# Reshaping a nanobody against a nitrogen regulatory protein

The target was a nitrogen regulatory protein from Alphaproteobacteria, possibly a single domain of it.

Target sequence: MPDLADLIRADAVVFRIKAQTKNEVLLAMAETAVAAYGVDLSATLESTLERERLGSTGVGEGVAIPHARLKGLKAPAAVLALLDPPIDFEGPDGRPADIVVLLLSPEDAGADHLKALARVSRLLRRQDVRDGLRAARSAAAMHAFTTQSSASEAA

Starting nanobody: QVQLQESGGGLVQPGGSLRLSCAASGFTFSDYGMSWVRQAPGEGREWVSSISELLGLIYYADSVKGRFTIARDNVKNTLYLLMDSLKSDDTAVYYCAKSDDFPRSEKLVDYWGQGTQVTVSS

The two are predicted to dock like this:
């Protein structure tokens, strides 16, 4: 059952980034990751951009999951953002992304990295979650949708 | 210890079909994304298709979209590539590949096998 409470801190949520380019979005999200998780800005941004250049990370329905591996990180950690305007992340359906999750994982995460990506993807494949995020009026309201699944312990 | 063994290649005429298989061992197959990558004579490697059931994602290179179908069987630890409407440009060695990402580039794969030859000639 998707529940991202251990991945996304309440202060790792950005309400309506007003960026014109993918690089500007990723910079804003990397800055948030620095503030929330204490990661290095340059390393975070450079690793994320490097991964994105190898194949953009749009997954459809206006969702993208840019991601990177970082030295020194102890566990996966993520930043959630709503974008206004939407920005192209080359999603398979051609829809530009307005919901973006930046996932950062330890360098040595192995399969745990892919499992964290899967948790994010599974939550955001739910239309009610995407609708809730798009209707939210604050970062706190957005964050609440990442922890709404009270049935996660039953899944 | 990771082992990927491709099979099912061969000689076919243009418009023909082939099914490639890849038997995987030495890792927990269902935990990873899987890909097909090909290399034509004298060319670099070209990513063909990827599948990750964990992410619910299937991707195809534009050159094969609509003609090739990737599939996996996590019980048998086997990856498949169903190739239809084959063209001479599809002639290549086809490699099965493993990744801890959802790759859309050959540069994102961790391991790849010895390959199986597909030859499309008239």
């Amino acid at each position: 059952m998707p529940d991202l409470a251990d991945l996304i801190r309440a202060d790792a949520v950005v309400f309506r980034i007003k960026a014109q380019t993918k690089n500007e979005v990723l910079l804003a999200m990397a800055e948030t990751a620095v503030a929330a998780y204490g990661v290095d800005l340059s390393a975070t941004l450079e690793s994320t951009l490097e991964r994105e250049r190898l194949g953009s990370t749009g997954v459809g329905e206006g969702v993208a999951i840019p991601h990177a591996r970082l030295k020194g990180l102890k566990a996966p950690a993520a930043v959630l953002a709503l974008l206004d305007p939407p920005i192209d992340f080359e999603g398979p359906d051609g829809r530009p992304a307005d919901i973006v999750v930046l996932l950062l994982s330890p360098e040595d995460a192995g399969a745990d990295h892919l499992k964290a990506l899967a948790r994010v993807s599974r939550l955001l494949r739910r239309q009610d979650v995407r609708d809730g995020l798009r209707a939210a009026r604050s970062a706190a309201a957005m964050h609440a949708f990442t922890t709404q699944s009270s049935a996660s312990e039953a899944a | 210890q990771v082992q990927l063994q491709e099979s099912g290649g061969g000689l076919v005429q243009p418009g023909g079909s082939l099914r490639l298989s890849c038997a995987a061992s030495g890792f927990t197959f269902s935990d990873y994304g899987m890909s097909w990558v090909r290399q034509a004579p004298g060319e670099g490697r070209e990513w063909v298709s990827s599948i990750s059931e964990l992410l619910g994602l299937i991707y195809y290179a534009d050159s094969v979209k609509g003609r090739f179908t990737i599939a996996r069987d996590n019980v048998k630890n086997t990856l498949y590539l169903l190739m239809d409407s084959l063209k001479s440009d599809d002639t290549a060695v086809y490699y099965c590949a493993k990744s801890d990402d959802f790759p859309r580039s050959e540069k994102l794969v961790d391991y790849w096998g010895q390959g199986t030859q597909v030859t499309v000639s008239s």

The target's site combined a loop around T57 and V59, a helical surface bearing L114, L117 and A118, and several arginines, including R51, R69 and R125. The nanobody reached it mainly through its CDR2 and CDR3 loops. Numbering is sequential along each chain.

All structures were computed, and each binding change reflects a model's assessment of the interface rather than a measurement. Each round modified the working design, meaning the best so far.

## Round 1: L54Y, R104W, S105V

Binder L54 grazed target L114, A118 and R125. Binder R104 hydrogen-bonded to the target backbone at S56 and E90, and S105 rested against target L54. It would seem that these replacements left predicted affinity far lower. The variant could not be placed reliably, though tryptophan may have forfeited arginine's backbone bonds.

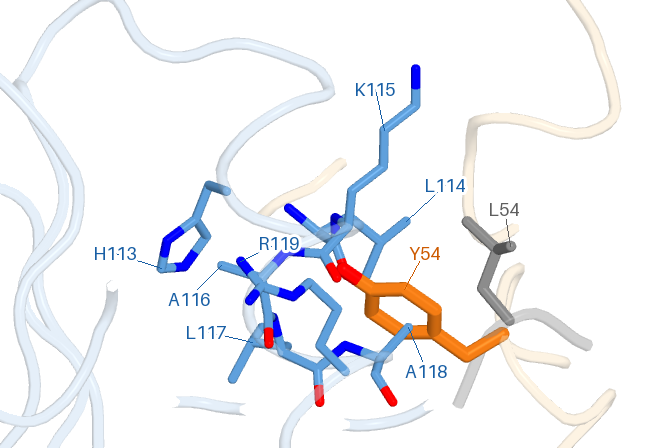
L54Y is overlaid on the earlier pose near target L114 and A118, with the old side chain gray, the new orange and the target blue. Here and below, any dashes link polar atoms that lie close in one sampled model; the text counts only contacts that most of the models share.

## Round 2: F29L, S52T, F102W

Binder F29 and S52 had no steady contacts, while F102 nestled among target T57, V59, H67 and L117. Predicted affinity fell sharply relative to the working design. No dependable pose emerged; tryptophan may have been too bulky for phenylalanine's space.

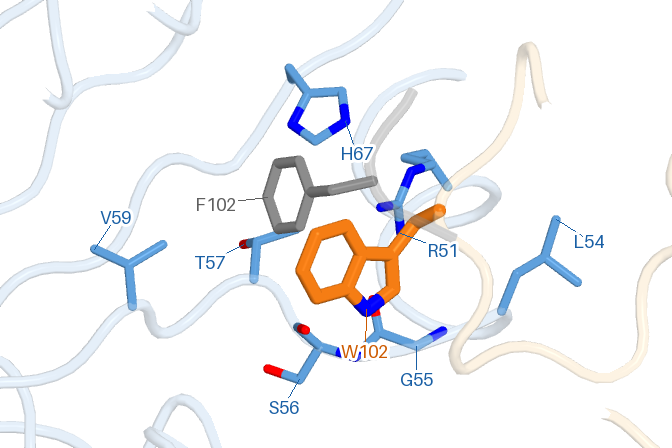
F102W is overlaid on the earlier pose near target T57, V59 and H67.

## Round 3: S52T, F102W, R104P

The same replacements at 52 and 102 were joined by proline at the backbone-binding R104. The computed call was that binding went down. The pose was uncertain, but proline lacks arginine's hydrogen-bond donors and may have distorted CDR3.

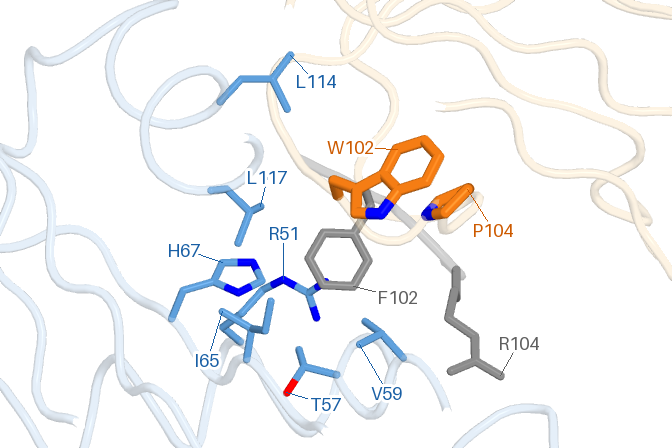
F102W and R104P appear with target T57, H67 and L117.

## Round 4: F29L, G56E, S105N

Binder F29 had no steady partner, G56 brushed target R125, and S105 lay against target L54. This variant was expected to bind more strongly and became the working design.

E56 formed a salt bridge with target R125, while L29 stayed out of contact and N105 still touched target L54. The binder lost the bond from L55 to target S121, Y59's packing against target P92, and D100's bridge to target R69. The new charge pair plausibly outweighed these losses, although it was not tested alone.

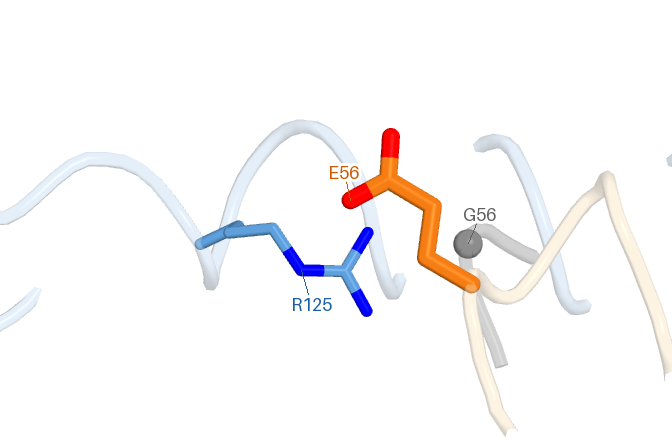
G56E appears beside target R125.

## Round 5: G33D, S52K, L54V

Binder G33 and S52 skimmed target L114, which binder L54 now pressed against. The variant was predicted to engage far less tightly than the working design. Its placement was unresolved, but two new charges near a leucine may have been costly to bury.

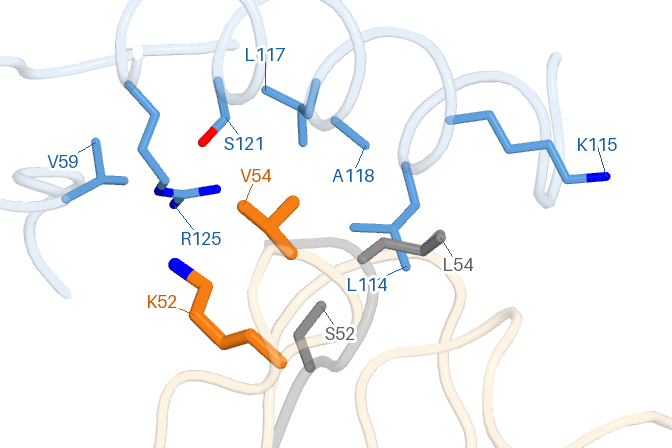
L54V and S52K are overlaid on the earlier pose near target L114.

## Round 6: F102N, R104T, N105Y

Binder F102 contacted target T57, H67 and L117, R104 bonded to target S56's backbone, and N105 touched target L54. The replacements appeared to leave modelled affinity much lower. No clear pose remained, and asparagine probably sacrificed the ring's hydrophobic packing.

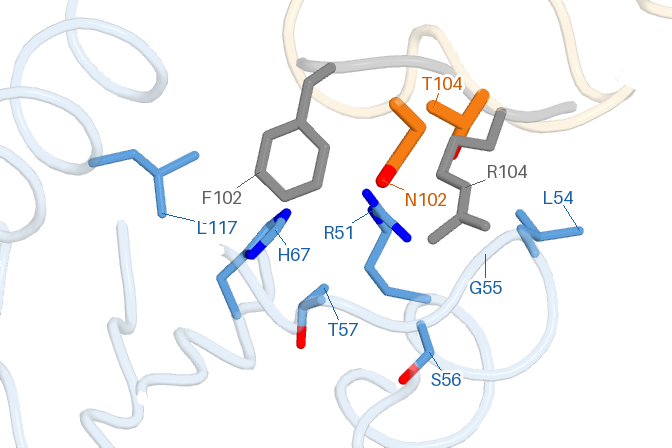
F102N and R104T are overlaid on the earlier pose near target S56 and H67.

## Round 7: S52T, L54D, D100N

Binder S52 grazed target L114, binder L54 leaned on that same leucine, and D100 touched target G110. Predicted affinity increased greatly, and this became the working design.

T52 settled against target L114, D54 made a backbone hydrogen bond with target R125, and N100 touched target G110 and A111. Binder L55 traded target L114 for S121, while Y59 regained target P92 and F102 regained target V59. Threonine's extra methyl may have suited the leucine, and aspartate the nearby positive charge, but the contributions could not be separated.

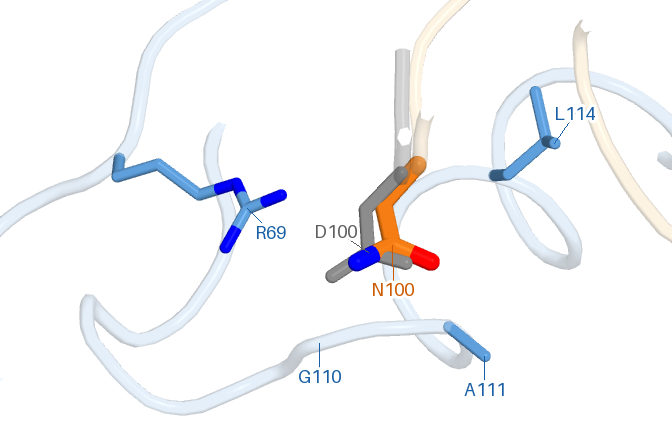
D100N appears with target R69, G110 and A111.

## Round 8: L57F, N100D, N105S

Binder L57 touched target V59, N100 met target G110 and A111, and N105 met target L54. The computed call was that binding dropped steeply. Without a trustworthy pose, possible crowding by phenylalanine could not be distinguished from the effects of the two reversions.

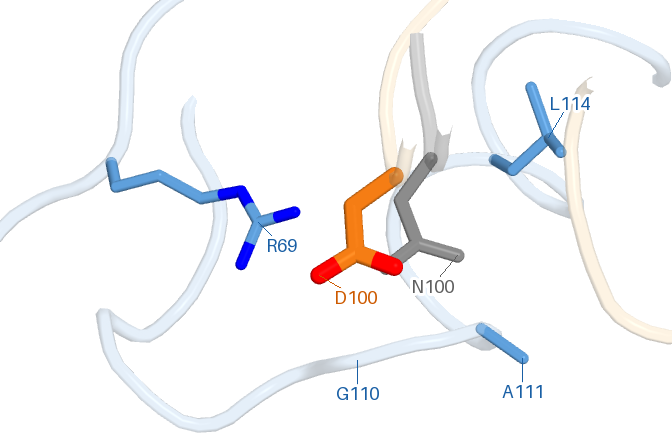
N100D appears with target R69, G110 and A111.

## Round 9: D54Q, N105D, L108I

Binder D54 bonded with target R125, N105 touched target L54, and L108 lay against target R51 and L54. The variant was expected to bind far more weakly than the working design. Its contacts were uncertain, though removing an acid near target R125 may have contributed.

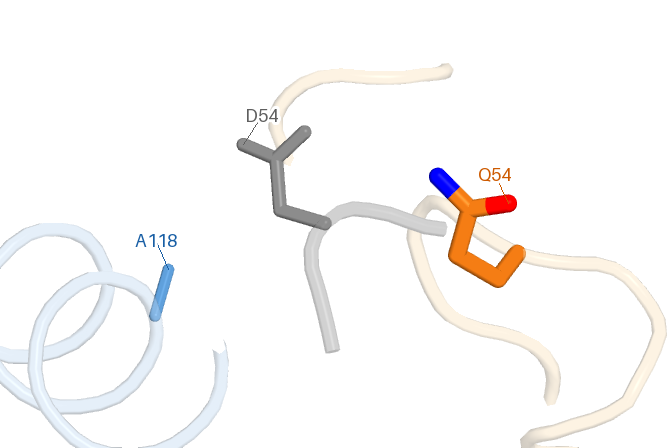
D54Q is overlaid on the earlier pose near target A118.

## Round 10: D54N, N100L, D101S

Binder D54 met target R125, and N100 met target G110 and A111. Binder D101 formed a salt bridge with target R51 and a hydrogen bond with target H67. The modelled variant engaged far less tightly. It had no reliable placement, perhaps because two acids were withdrawn from an arginine-rich site.

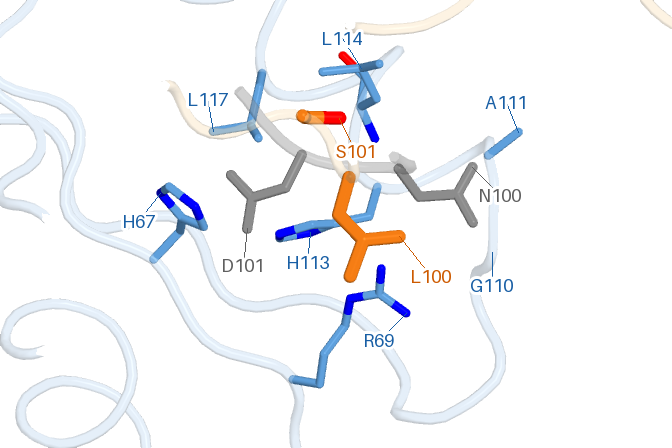
N100L and D101S are overlaid on the earlier pose near target H67 and G110.

## Round 11: T52Y, F102N, N105W

Binder T52 touched target L114, F102 sat among target T57, V59, H67 and L117, and N105 touched target L54. It would seem that predicted affinity ended far lower. No pose was convincing; rings added elsewhere apparently could not compensate for the one removed.

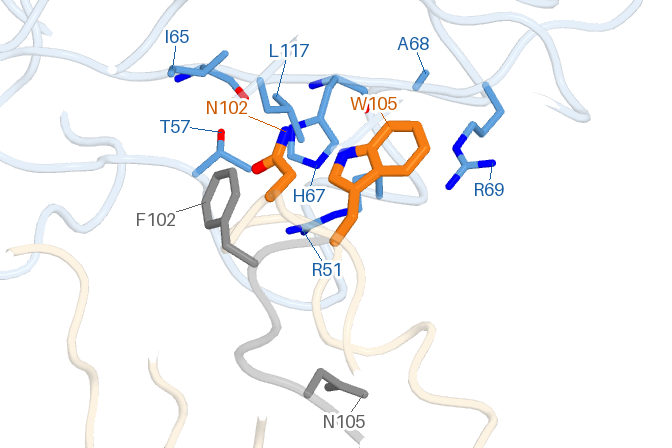
N105W and F102N are overlaid on the earlier pose near target R51 and H67.

## Round 12: D31S, T52S, L55I

Binder D31 brushed target L114, and T52 packed against it. Binder L55 covered target L117, A118 and S121 and made a backbone bond with target R125. Computed affinity decreased greatly. The geometry was unresolved, but a lost methyl and altered branching may have spoiled the fit along the helix.

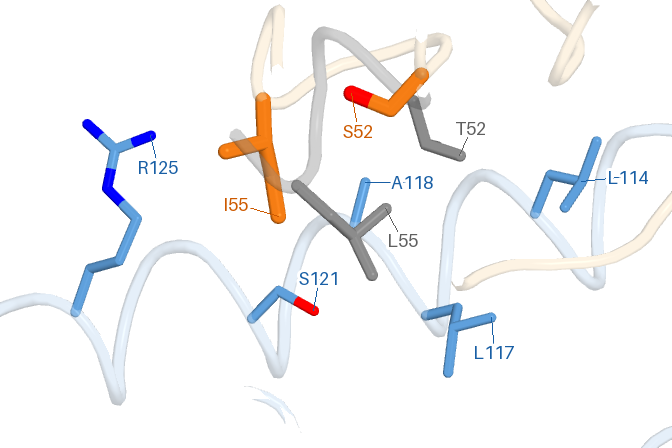
L55I and T52S appear with target L114, L117 and A118.

## Round 13: T52V, N100D, F102W

Binder T52 met target L114, N100 met target G110 and A111, and F102 met target T57, V59, H67 and L117. The prediction was that binding fell sharply.

V52 retained target L114, and D100 made a salt bridge and backbone bond with target R69. However, W102 lost target T57 and H67, while binder L55, L57 and Y59 lost contacts with target S121, V59 and G58, respectively. The larger ring may have displaced CDR2, and the new salt bridge did not rescue the variant.

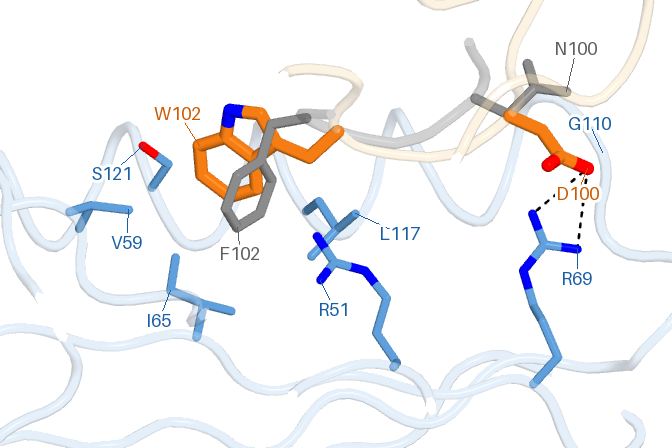
F102W and N100D appear with target V59, R69 and L117.

## Round 14: D101T, R104Y, N105F

Binder D101 engaged target R51 and H67, R104 bonded to the target backbone at S56 and E90, and N105 touched target L54. Much weaker binding than the working design's was expected. No firm pose emerged, plausibly because CDR3 lost its polar anchors.

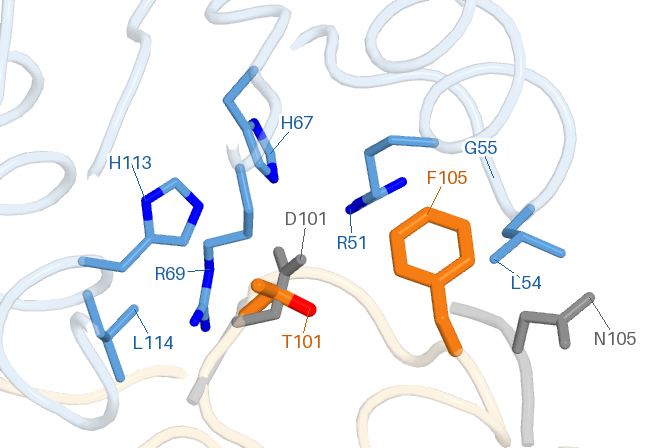
D101T and N105F are overlaid on the earlier pose near target R51, L54 and H67.

## Round 15: Y32L, L57W, N100G

Binder Y32 rested on target A111, L57 on target V59, and N100 on target G110 and A111. This binder was predicted to engage far less tightly. Its contacts were too uncertain to explain the decline.

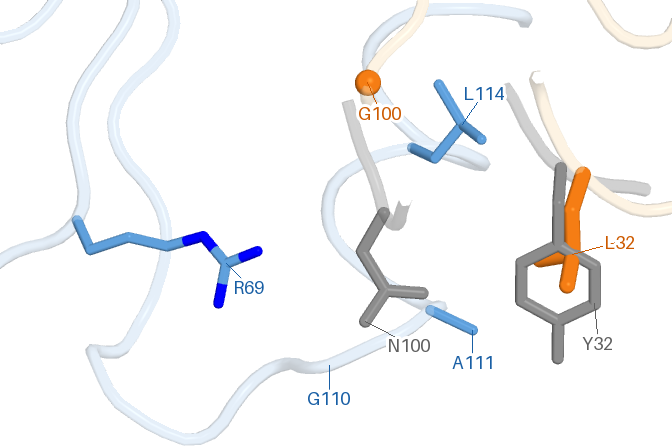
N100G and Y32L are overlaid on the earlier pose near target G110 and A111.

## Round 16: T52W, F102H, R104A

Binder T52 touched target L114, F102 sat by target H67 and L117, and R104 held the target backbone. The replacements seemed to leave computed affinity far lower. Placement was doubtful, but histidine's polarity and alanine's inability to reach the backbone may both have mattered.

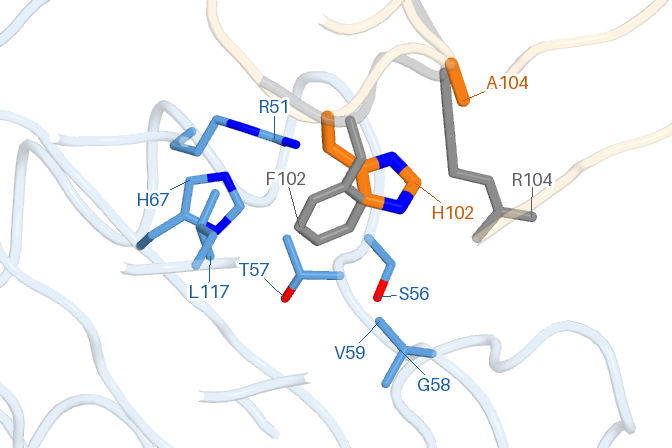
F102H and R104A appear with target S56, H67 and L117.

## Round 17: D31V, N100Y, R104L

Binder D31 skimmed target L114, N100 touched target G110 and A111, and R104 bonded to target S56 and E90. Predicted affinity decreased steeply against the working design. No dependable pose resulted; tyrosine may have crowded the target loop, while leucine could not supply arginine's hydrogen bonds.

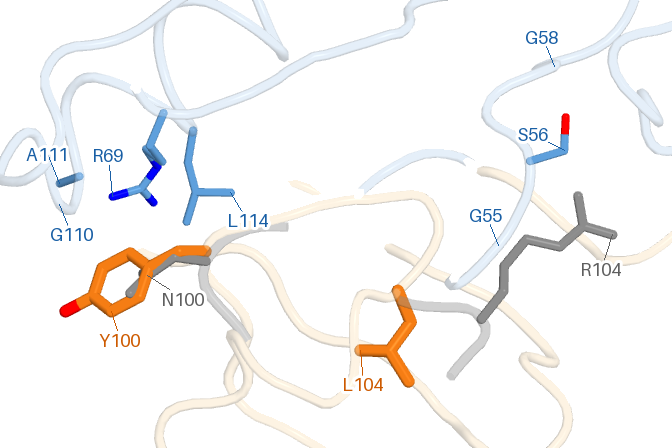
N100Y and R104L appear with target S56, G110 and A111.

## The resulting design

The best design came from round 7 and carried F29L, S52T, L54D, G56E, D100N and S105N. It had a confidently modelled interface and far stronger predicted binding than the start.

Final sequence: QVQLQESGGGLVQPGGSLRLSCAASGFTLSDYGMSWVRQAPGEGREWVSSITEDLELIYYADSVKGRFTIARDNVKNTLYLLMDSLKSDDTAVYYCAKSNDFPRNEKLVDYWGQGTQVTVSS

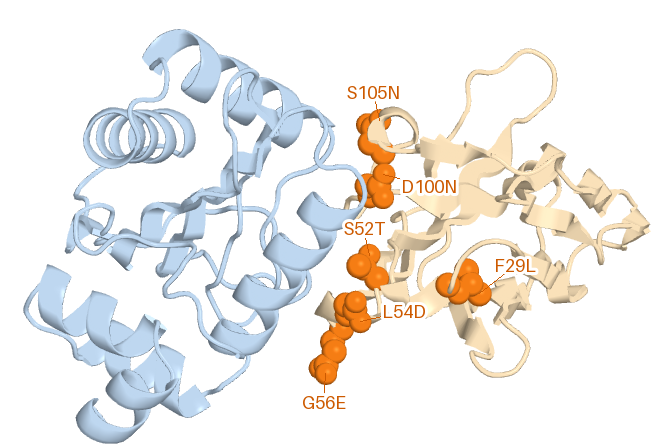
The whole complex shows the target in pale blue, the binder in pale orange and the side chains changed from the start as orange spheres.

## What this target wants from a binder

In CDR3, the predictions favored an acid at 101 facing target R51 and H67, phenylalanine at 102 among target T57, V59, H67 and L117, and arginine at 104 reaching the target backbone. Compact, neutral asparagines suited 100 and 105.

In CDR2, they favored threonine at 52 against target L114, leucines at 55 and 57 for hydrophobic packing, and acids at 54 and 56 near target R125.

They argued against replacing binder D101, F102 or R104, or adding large aromatics at binder positions 52, 54, 57, 100 or 105. Because replacements always came in threes, each single-position preference remains an inference.